# Mutating a minibinder against a PadR family regulator

The target is a DNA-binding transcriptional regulator of the PadR family from *Ferrithrix thermotolerans*, or possibly one domain of it. The binding site is mostly helical, with hydrophobic side chains bordered by polar and charged ones.

Target sequence: MVGEYGTGRGGHRGGGRGVVRYVEASVLLLLAERPAHGYELNERLREVFPVPEQLPDVSTIYRALAYLEAQGAVHSTWTAGDGAGRKVHELTEVGRDLLSFWAARFQEEQTGLVRFLEHFERLMPPS

Starting minibinder: SAAEVLSKLFSIVLEKSGTSSSKEVIKDFFNVLRDADVSDDEAQRLFTKAALFYYSIKKLLSQ

Modelled complex:
Amino acid sequence: MVGEYGTGRGGHRGGGRGVVRYVEASVLLLLAERPAHGYELNERLREVFPVPEQLPDVSTIYRALAYLEAQGAVHSTWTAGDGAGRKVHELTEVGRDLLSFWAARFQEEQTGLVRFLEHFERLMPPS
Amino acid sequence: SAAEVLSKLFSIVLEKSGTSSSKEVIKDFFNVLRDADVSDDEAQRLFTKAALFYYSIKKLLSQ
């Protein structure tokens, strides 16, 4: 298997496809609040990440930004104010709609988990 | 397949761009993709392609 964006290597892969979509959705959510540099997103990600024990490294966040930009969901411009040059990222209209798409998918997952746990509780009631 | 799903999404754009709100069209995209047998990654790619096409058509219709 080729170790790519959002996937781990070897037999202990923490960056599988599920985590990758969480990274992308979290980036979209944070940018919906306000435009941001990549390093700001890395700091803020823990506030919204659905699986806090699997927080991605910074390189994963930058790859997610590049992917979202290539899809037209994110627009990036250079800031030259401090002379160092850093990209500011912001959502496009496509990006806002994509965020809504993921929110709907997460709601469906939540509903499914609730049904699972209700069935479990019927079979294995607490003492 | 991905190609069949994309065709459905593009058909929505062509049929509804002049008559339906963007909220309604985007909701239709959600419904098609919810029912599709495609991975989440493929669903995201199909969604963004359809949305880009839709906004391009809207822009042309507004000229």
């Amino acid at each position: 298997m080729v170790g790519e964006y959002g996937t781990g290597r070897g037999g202990h892969r923490g960056g599988g496809r599920g985590v990758v979509r969480y990274v992308e959705a979290s980036v979209l959510l944070l940018l919906a609040e306000r435009p941001a540099h990549g390093y700001e997103l890395n700091e803020r990600l823990r506030e919204v990440f659905p699986v806090p024990e699997q927080l991605p490294d910074v390189s994963t966040i930058y790859r997610a930004l590049a992917y979202l930009e290539a899809q037209g969901a994110v627009h990036s411009t250079w800031t030259a104010g401090d002379g160092a040059g850093r990209k500011v990222h912001e959502l496009t209209e496509v990006g806002r709609d994509l965020l809504s798409f993921w929110a709907a998918r997460f709601q469906e997952e939540q509903t499914g988990l609730v049904r699972f746990l209700e069935h479990f509780e019927r079979l294995m009631p607490p003492s | 397949s991905a190609a069949e799903v994309l065709s459905k999404l593009f058909s929505i754009v062509l049929e509804k761009s002049g008559t339906s709100s963007s909220k309604e069209v985007i909701k239709d995209f959600f419904n098609v993709l919810r029912d599709a047998d495609v991975s989440d990654d493929e669903a995201q790619r199909l969604f963004t392609k359809a949305a880009l096409f839709y906004y391009s058509i809207k822009k042309l219709l507004s000229q």

The 63-residue binder meets this surface with its second and third helices. Every structure and binding effect described here comes from computational prediction, with nothing measured. Each candidate is made from the working design, the best so far, and its mutations carry forward only if it ranks better.

## Candidate 1: Y55V

The binder's Tyr55, on helix 3, lies against the target's Glu93 and Val94 and hydrogen bonds to Asp97. With valine in its place, predicted affinity decreases. The new binding geometry is uncertain, but a short side chain without a hydroxyl presumably gives up the bond to Asp97.

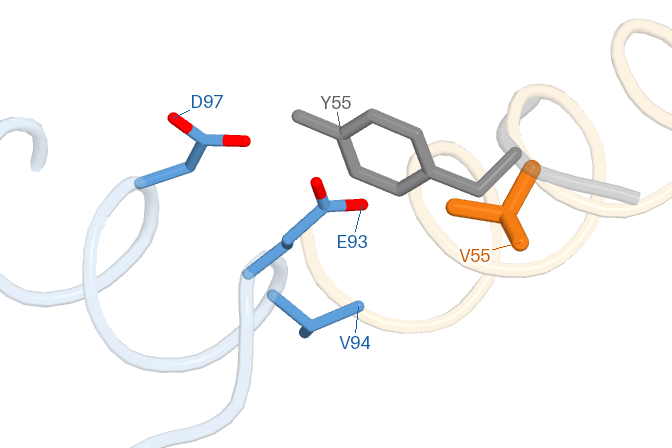
Y55V overlaid on the earlier pose, with the old side chain gray, the new one orange, and target Glu93, Val94 and Asp97 blue. Here and below, any dashes link polar atoms that lie close in one sampled model; the text follows the consensus of the predictions, so the two can differ.

## Candidate 2: A43Y

Ala43, on binder helix 3, only grazes the target's Phe101 and Arg105. A tyrosine here is disfavored by the calculation. No reliable placement of the binder emerges, though one possibility is that the ring needs more room than the position offers.

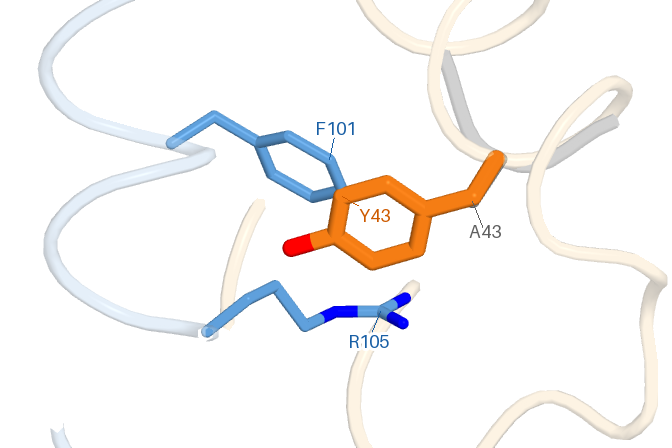
A43Y overlaid on the earlier pose, beside target Phe101 and Arg105.

## Candidate 3: A43D

The same binder alanine, at the edge of target Phe101 and Arg105, now becomes aspartate. This candidate ranks far worse and yields no dependable structure. Although the arginine could offer a salt bridge, the likely cost of burying a charge near Phe101 may outweigh it, and aspartate also suits a helix less well than alanine.

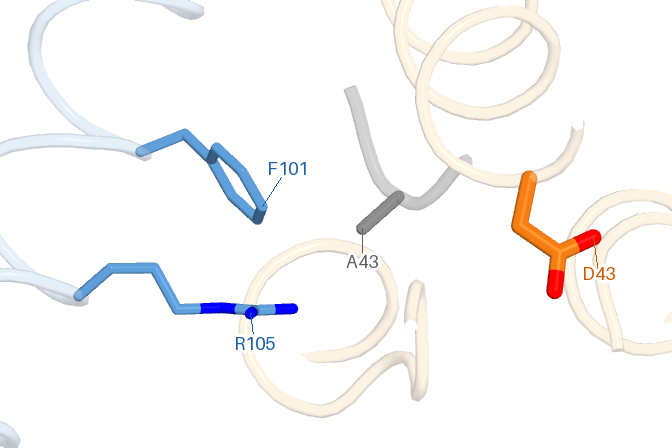
A43D on the earlier pose, with target Phe101 and Arg105.

## Candidate 4: T48H

Thr48 of binder helix 3 hydrogen bonds to the target's Gln71 and touches Val94 and Leu98. Histidine is predicted to be highly damaging. Its contacts cannot be assigned with confidence, but a rigid, polar ring may fit poorly where compact threonine serves both polar and hydrophobic neighbors.

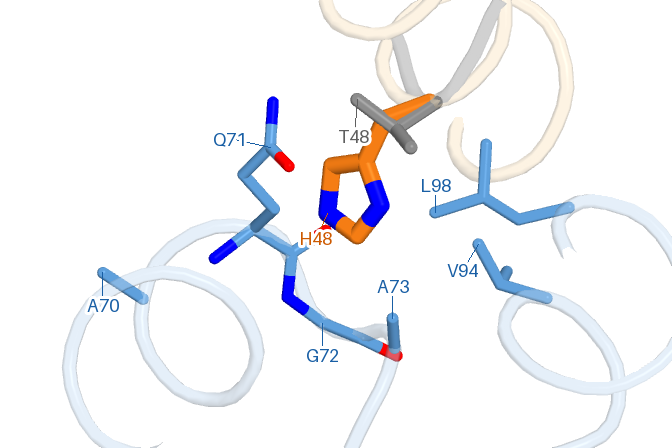
T48H superimposed on the earlier pose, near target Gln71, Val94 and Leu98.

## Candidate 5: T48F

Phenylalanine is next to replace binder Thr48, beside target Gln71, Val94 and Leu98. The design ranks worse, with the arrangement of the complex again in doubt. Both rings lose to threonine, which suggests limited space, and the milder penalty here may reflect a better match to the hydrophobic neighbors.

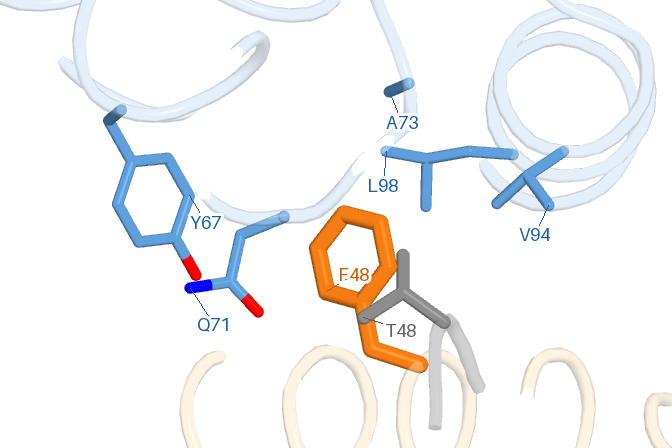
T48F among target Tyr67, Gln71, Val94 and Leu98.

## Candidate 6: Q44N

The binder's Gln44 reaches from helix 3 to hydrogen bond with target Glu24, Gln71 and Trp102, while resting against Leu98. Shortening it to asparagine is predicted to destabilize the complex. The model leaves the new contacts unresolved. Since the amide survives, the probable issue is reach: hydrogen bonds are sensitive to distance and angle, and one methylene changes both.

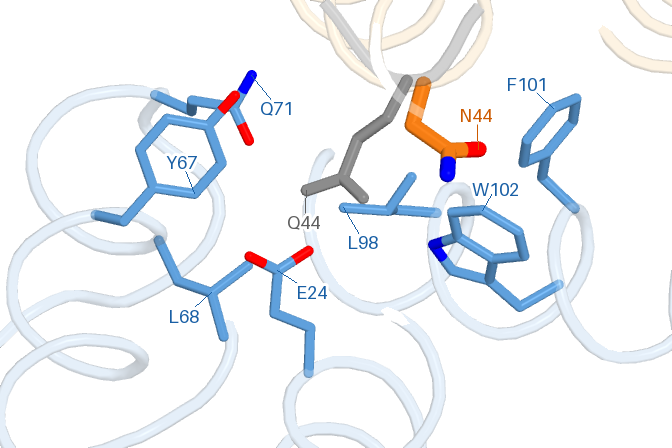
Q44N on the earlier pose, with target Glu24, Gln71, Leu98 and Trp102.

## Candidate 7: L33A

On binder helix 2, Leu33 leans on the target's Phe101, and its backbone hydrogen bonds to Arg105. Predicted affinity decreases sharply when it is trimmed to alanine. The binder has no well-defined position, plausibly because a methyl group cannot cover Phe101 as leucine does.

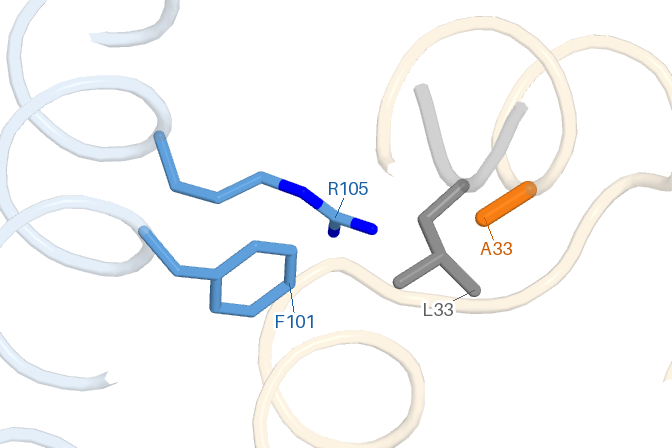
L33A overlaid on the earlier pose, next to target Phe101 and Arg105.

## Candidate 8: L33M

This mutation swaps binder Leu33, the neighbor of target Phe101, for the similarly sized methionine. The calculation strongly disfavors it. With no trustworthy structure, contacts cannot explain so large an effect, though the two replacements together suggest that leucine's branched shape matters.

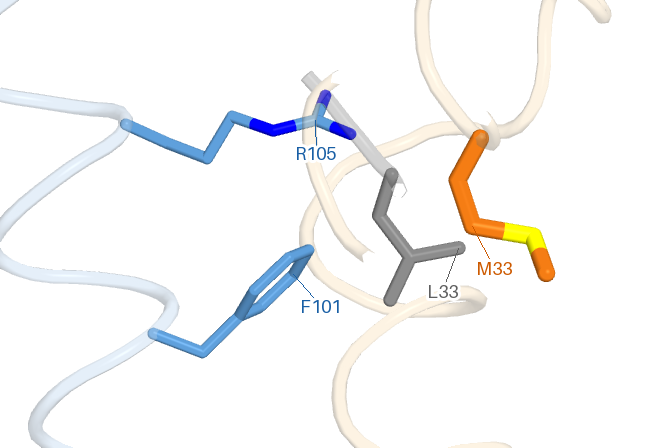
L33M on the earlier pose, with target Phe101 and Arg105.

## Candidate 9: I26F

Ile26, earlier on binder helix 2, touches the target's Asp97. With phenylalanine here, predicted affinity increases, and I26F joins the working design.

Phe26 still touches Asp97, and the differences appear elsewhere. Binder Phe30 leaves target Ser100 and picks up Arg105 and Glu108, while binder Arg34 gains a salt bridge to Glu108. The binder's Asp40 is no longer close to the like charge of target Glu109, and its Thr48 loses some packing with target Gln71. The larger ring may settle the helices into a better position.

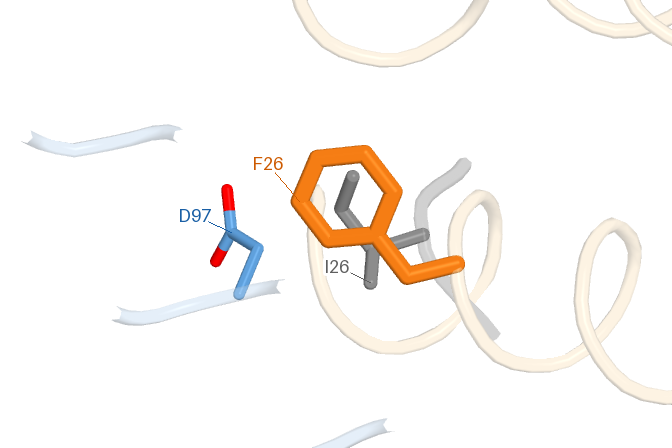
I26F beside target Asp97.

## Candidate 10: R34E

Arg34 of binder helix 2, now paired with the target's Glu108, becomes glutamate. The charge reversal is predicted to destabilize the complex severely. The resulting geometry is unclear, but an attraction has probably turned into a repulsion.

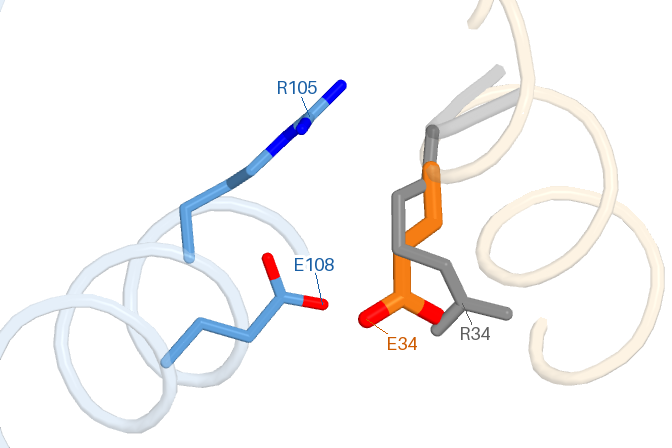
R34E with target Arg105 and Glu108.

## Candidate 11: R34Q and L52P

Glutamine replaces binder Arg34, the partner of target Glu108, and proline replaces Leu52, which meets target Val94 from helix 3. Together they rank far worse, and the binder cannot be placed reliably. Glutamine cannot form a salt bridge, and proline lacks the backbone NH that a helix uses for hydrogen bonding, so either or both could be responsible.

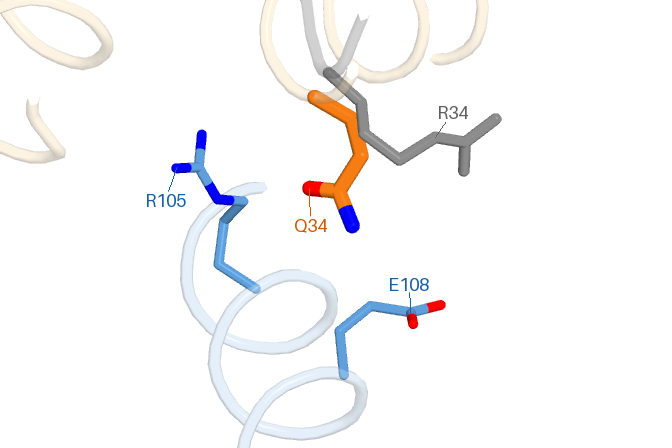
R34Q with target Arg105 and Glu108.

## Candidate 12: F30G and F47S

Binder Phe30, on helix 2, spans target Phe101, Ala104, Arg105 and Glu108, while Phe47, on helix 3, covers target Asp97, Leu98 and Phe101. Changing them to glycine and serine is predicted to be very damaging. No convincing bound arrangement remains. Losing both rings probably hollows out the interface around Phe101, although their separate contributions are unknown.

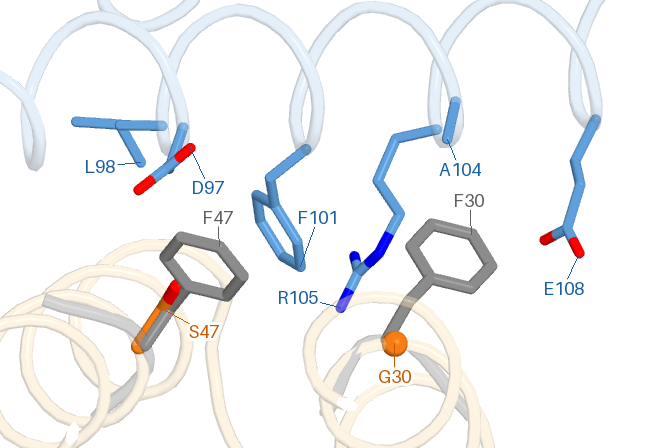
F30G and F47S on the earlier pose, with target Leu98, Phe101, Ala104 and Arg105.

## Candidate 13: F26K

Lysine takes the place of binder Phe26, next to the target's Asp97. Predicted affinity decreases steeply, and the model is too uncertain to show whether the opposite charges pair. Both isoleucine and phenylalanine do better, which suggests that this position needs hydrophobic bulk despite its acidic neighbor.

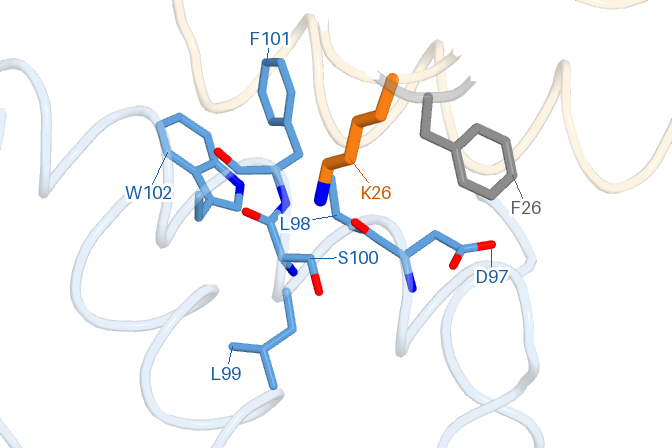
F26K superimposed on the earlier pose, near target Asp97, Ser100 and Phe101.

## Candidate 14: A51P

Ala51 sits within binder helix 3, against the target's Val94. Proline here is heavily disfavored by the calculation. There is no firm structure to inspect, but it likely distorts the helix that carries much of the interface.

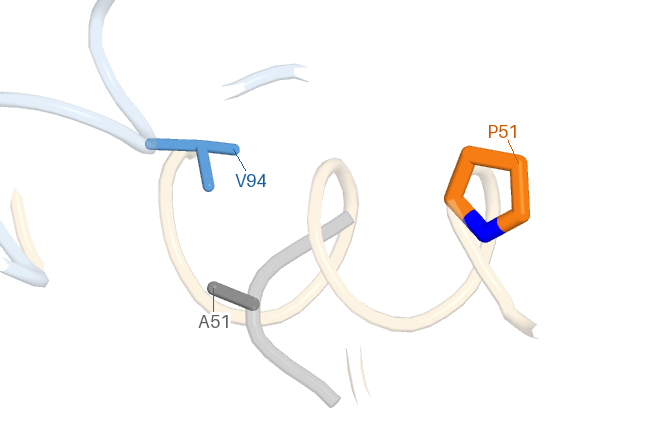
A51P overlaid on the earlier pose, beside target Val94.

## Candidate 15: D41Y

In the working design, Asp41 of binder helix 3 hydrogen bonds to the target's Tyr67. The tyrosine variant ranks worse. Tyr41 keeps a hydrogen bond to Tyr67 and also lies against it, so the contacts do not explain the loss.

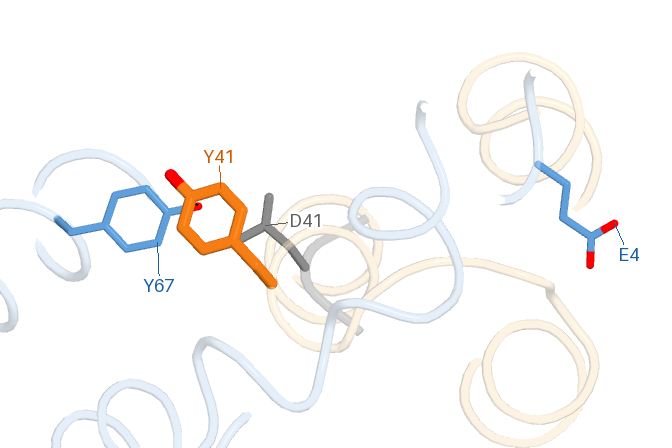
D41Y with target Glu4 and Tyr67.

## Candidate 16: R45K

Arg45, on binder helix 3, makes only glancing contact with target Tyr67 and Gln71. Lysine is predicted to be tolerated, leaving the ranking essentially unchanged, and the working design keeps arginine. Lys45 does rest on Tyr67, but exchanging one long, positive side chain for another seems to matter little at this edge.

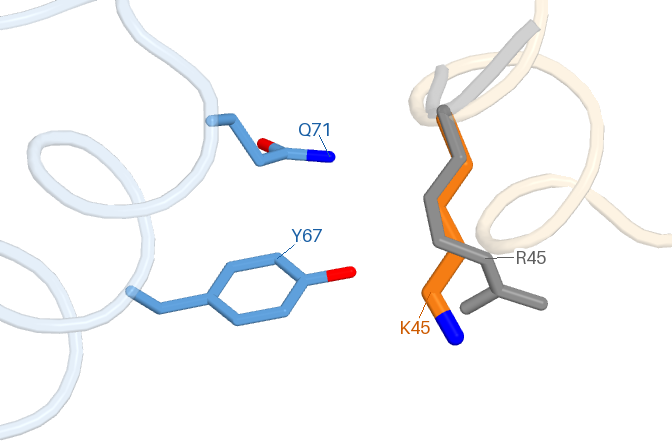
R45K near target Tyr67 and Gln71.

## Candidate 17: D41M

Binder Asp41, with its hydrogen bond to target Tyr67, now becomes methionine. This is predicted to stabilize the complex, and D41M is carried forward. Met41 nestles against target Val20, Glu24 and Tyr67, and the backbone of binder Leu33 regains its hydrogen bond to target Arg105. Tyrosine also removes the negative charge yet ranks worse, so the benefit probably depends on how methionine's flexible chain fits this patch.

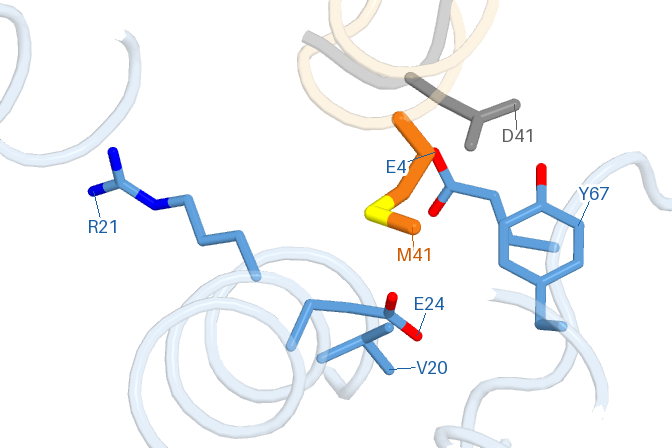
D41M among target Val20, Arg21, Glu24 and Tyr67.

## Candidate 18: G18S and Y55R

Serine replaces Gly18, in a binder loop with no lasting target contact. Arginine replaces binder Tyr55, which lies against target Glu93, Val94 and Asp97 and hydrogen bonds to the aspartate. The pair is predicted to be advantageous, and both mutations are kept.

Arg55 stays against Glu93 and Val94 and forms salt bridges with Glu93 and Asp97. Ser18 makes no consistent contact, and binder Thr48 loses touch with target Val94 and Leu98. The salt bridges are a plausible source of the gain, since arginine has the reach and polarity that valine lacks, but neither mutation is tested alone.

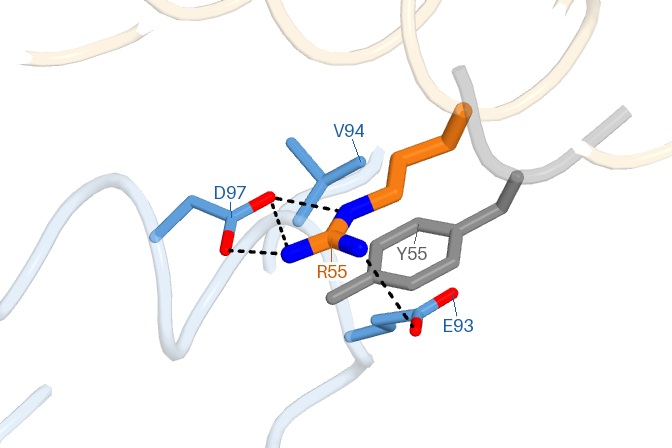
Y55R with target Glu93, Val94 and Asp97.

## The final design

The best design is candidate 18, which carries G18S, I26F, D41M and Y55R. It ranks far better than the start, and its interface is predicted with confidence.

Final sequence: SAAEVLSKLFSIVLEKSSTSSSKEVFKDFFNVLRDADVSDMEAQRLFTKAALFYRSIKKLLSQ

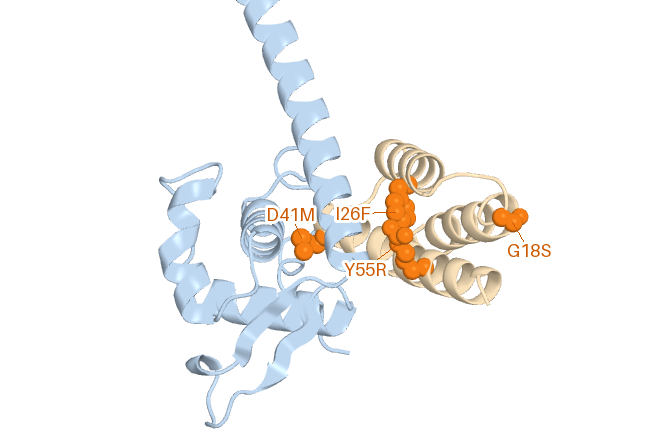
The final complex, with the target pale blue, the binder pale orange and the mutated side chains as orange spheres.

## What this target wants from a binder

The predictions favor a hydrophobic center around the target's Phe101, supplied by binder Phe30, Leu33 and Phe47, with leucine preferred even over methionine. Next to it, they favor a full-length glutamine at binder position 44 to reach target Glu24, Gln71 and Trp102. Phenylalanine is the best tested choice at binder position 26, and flexible methionine at 41.

Around that center, the favored design matches the target's charges. Binder Arg34 pairs with target Glu108, binder Arg55 with target Glu93 and Asp97, and binder Asp40, never mutated here, with target Arg17, Arg21 and Arg105.

On the binder, the calculation disfavors the rings tried at 41, 43 and 48, valine at 55, a reversed charge at 34, and designs with proline in helix 3. It also disfavors lysine at 26 and aspartate at 43, so an opposite charge nearby is not reason enough to give up a hydrophobic side chain.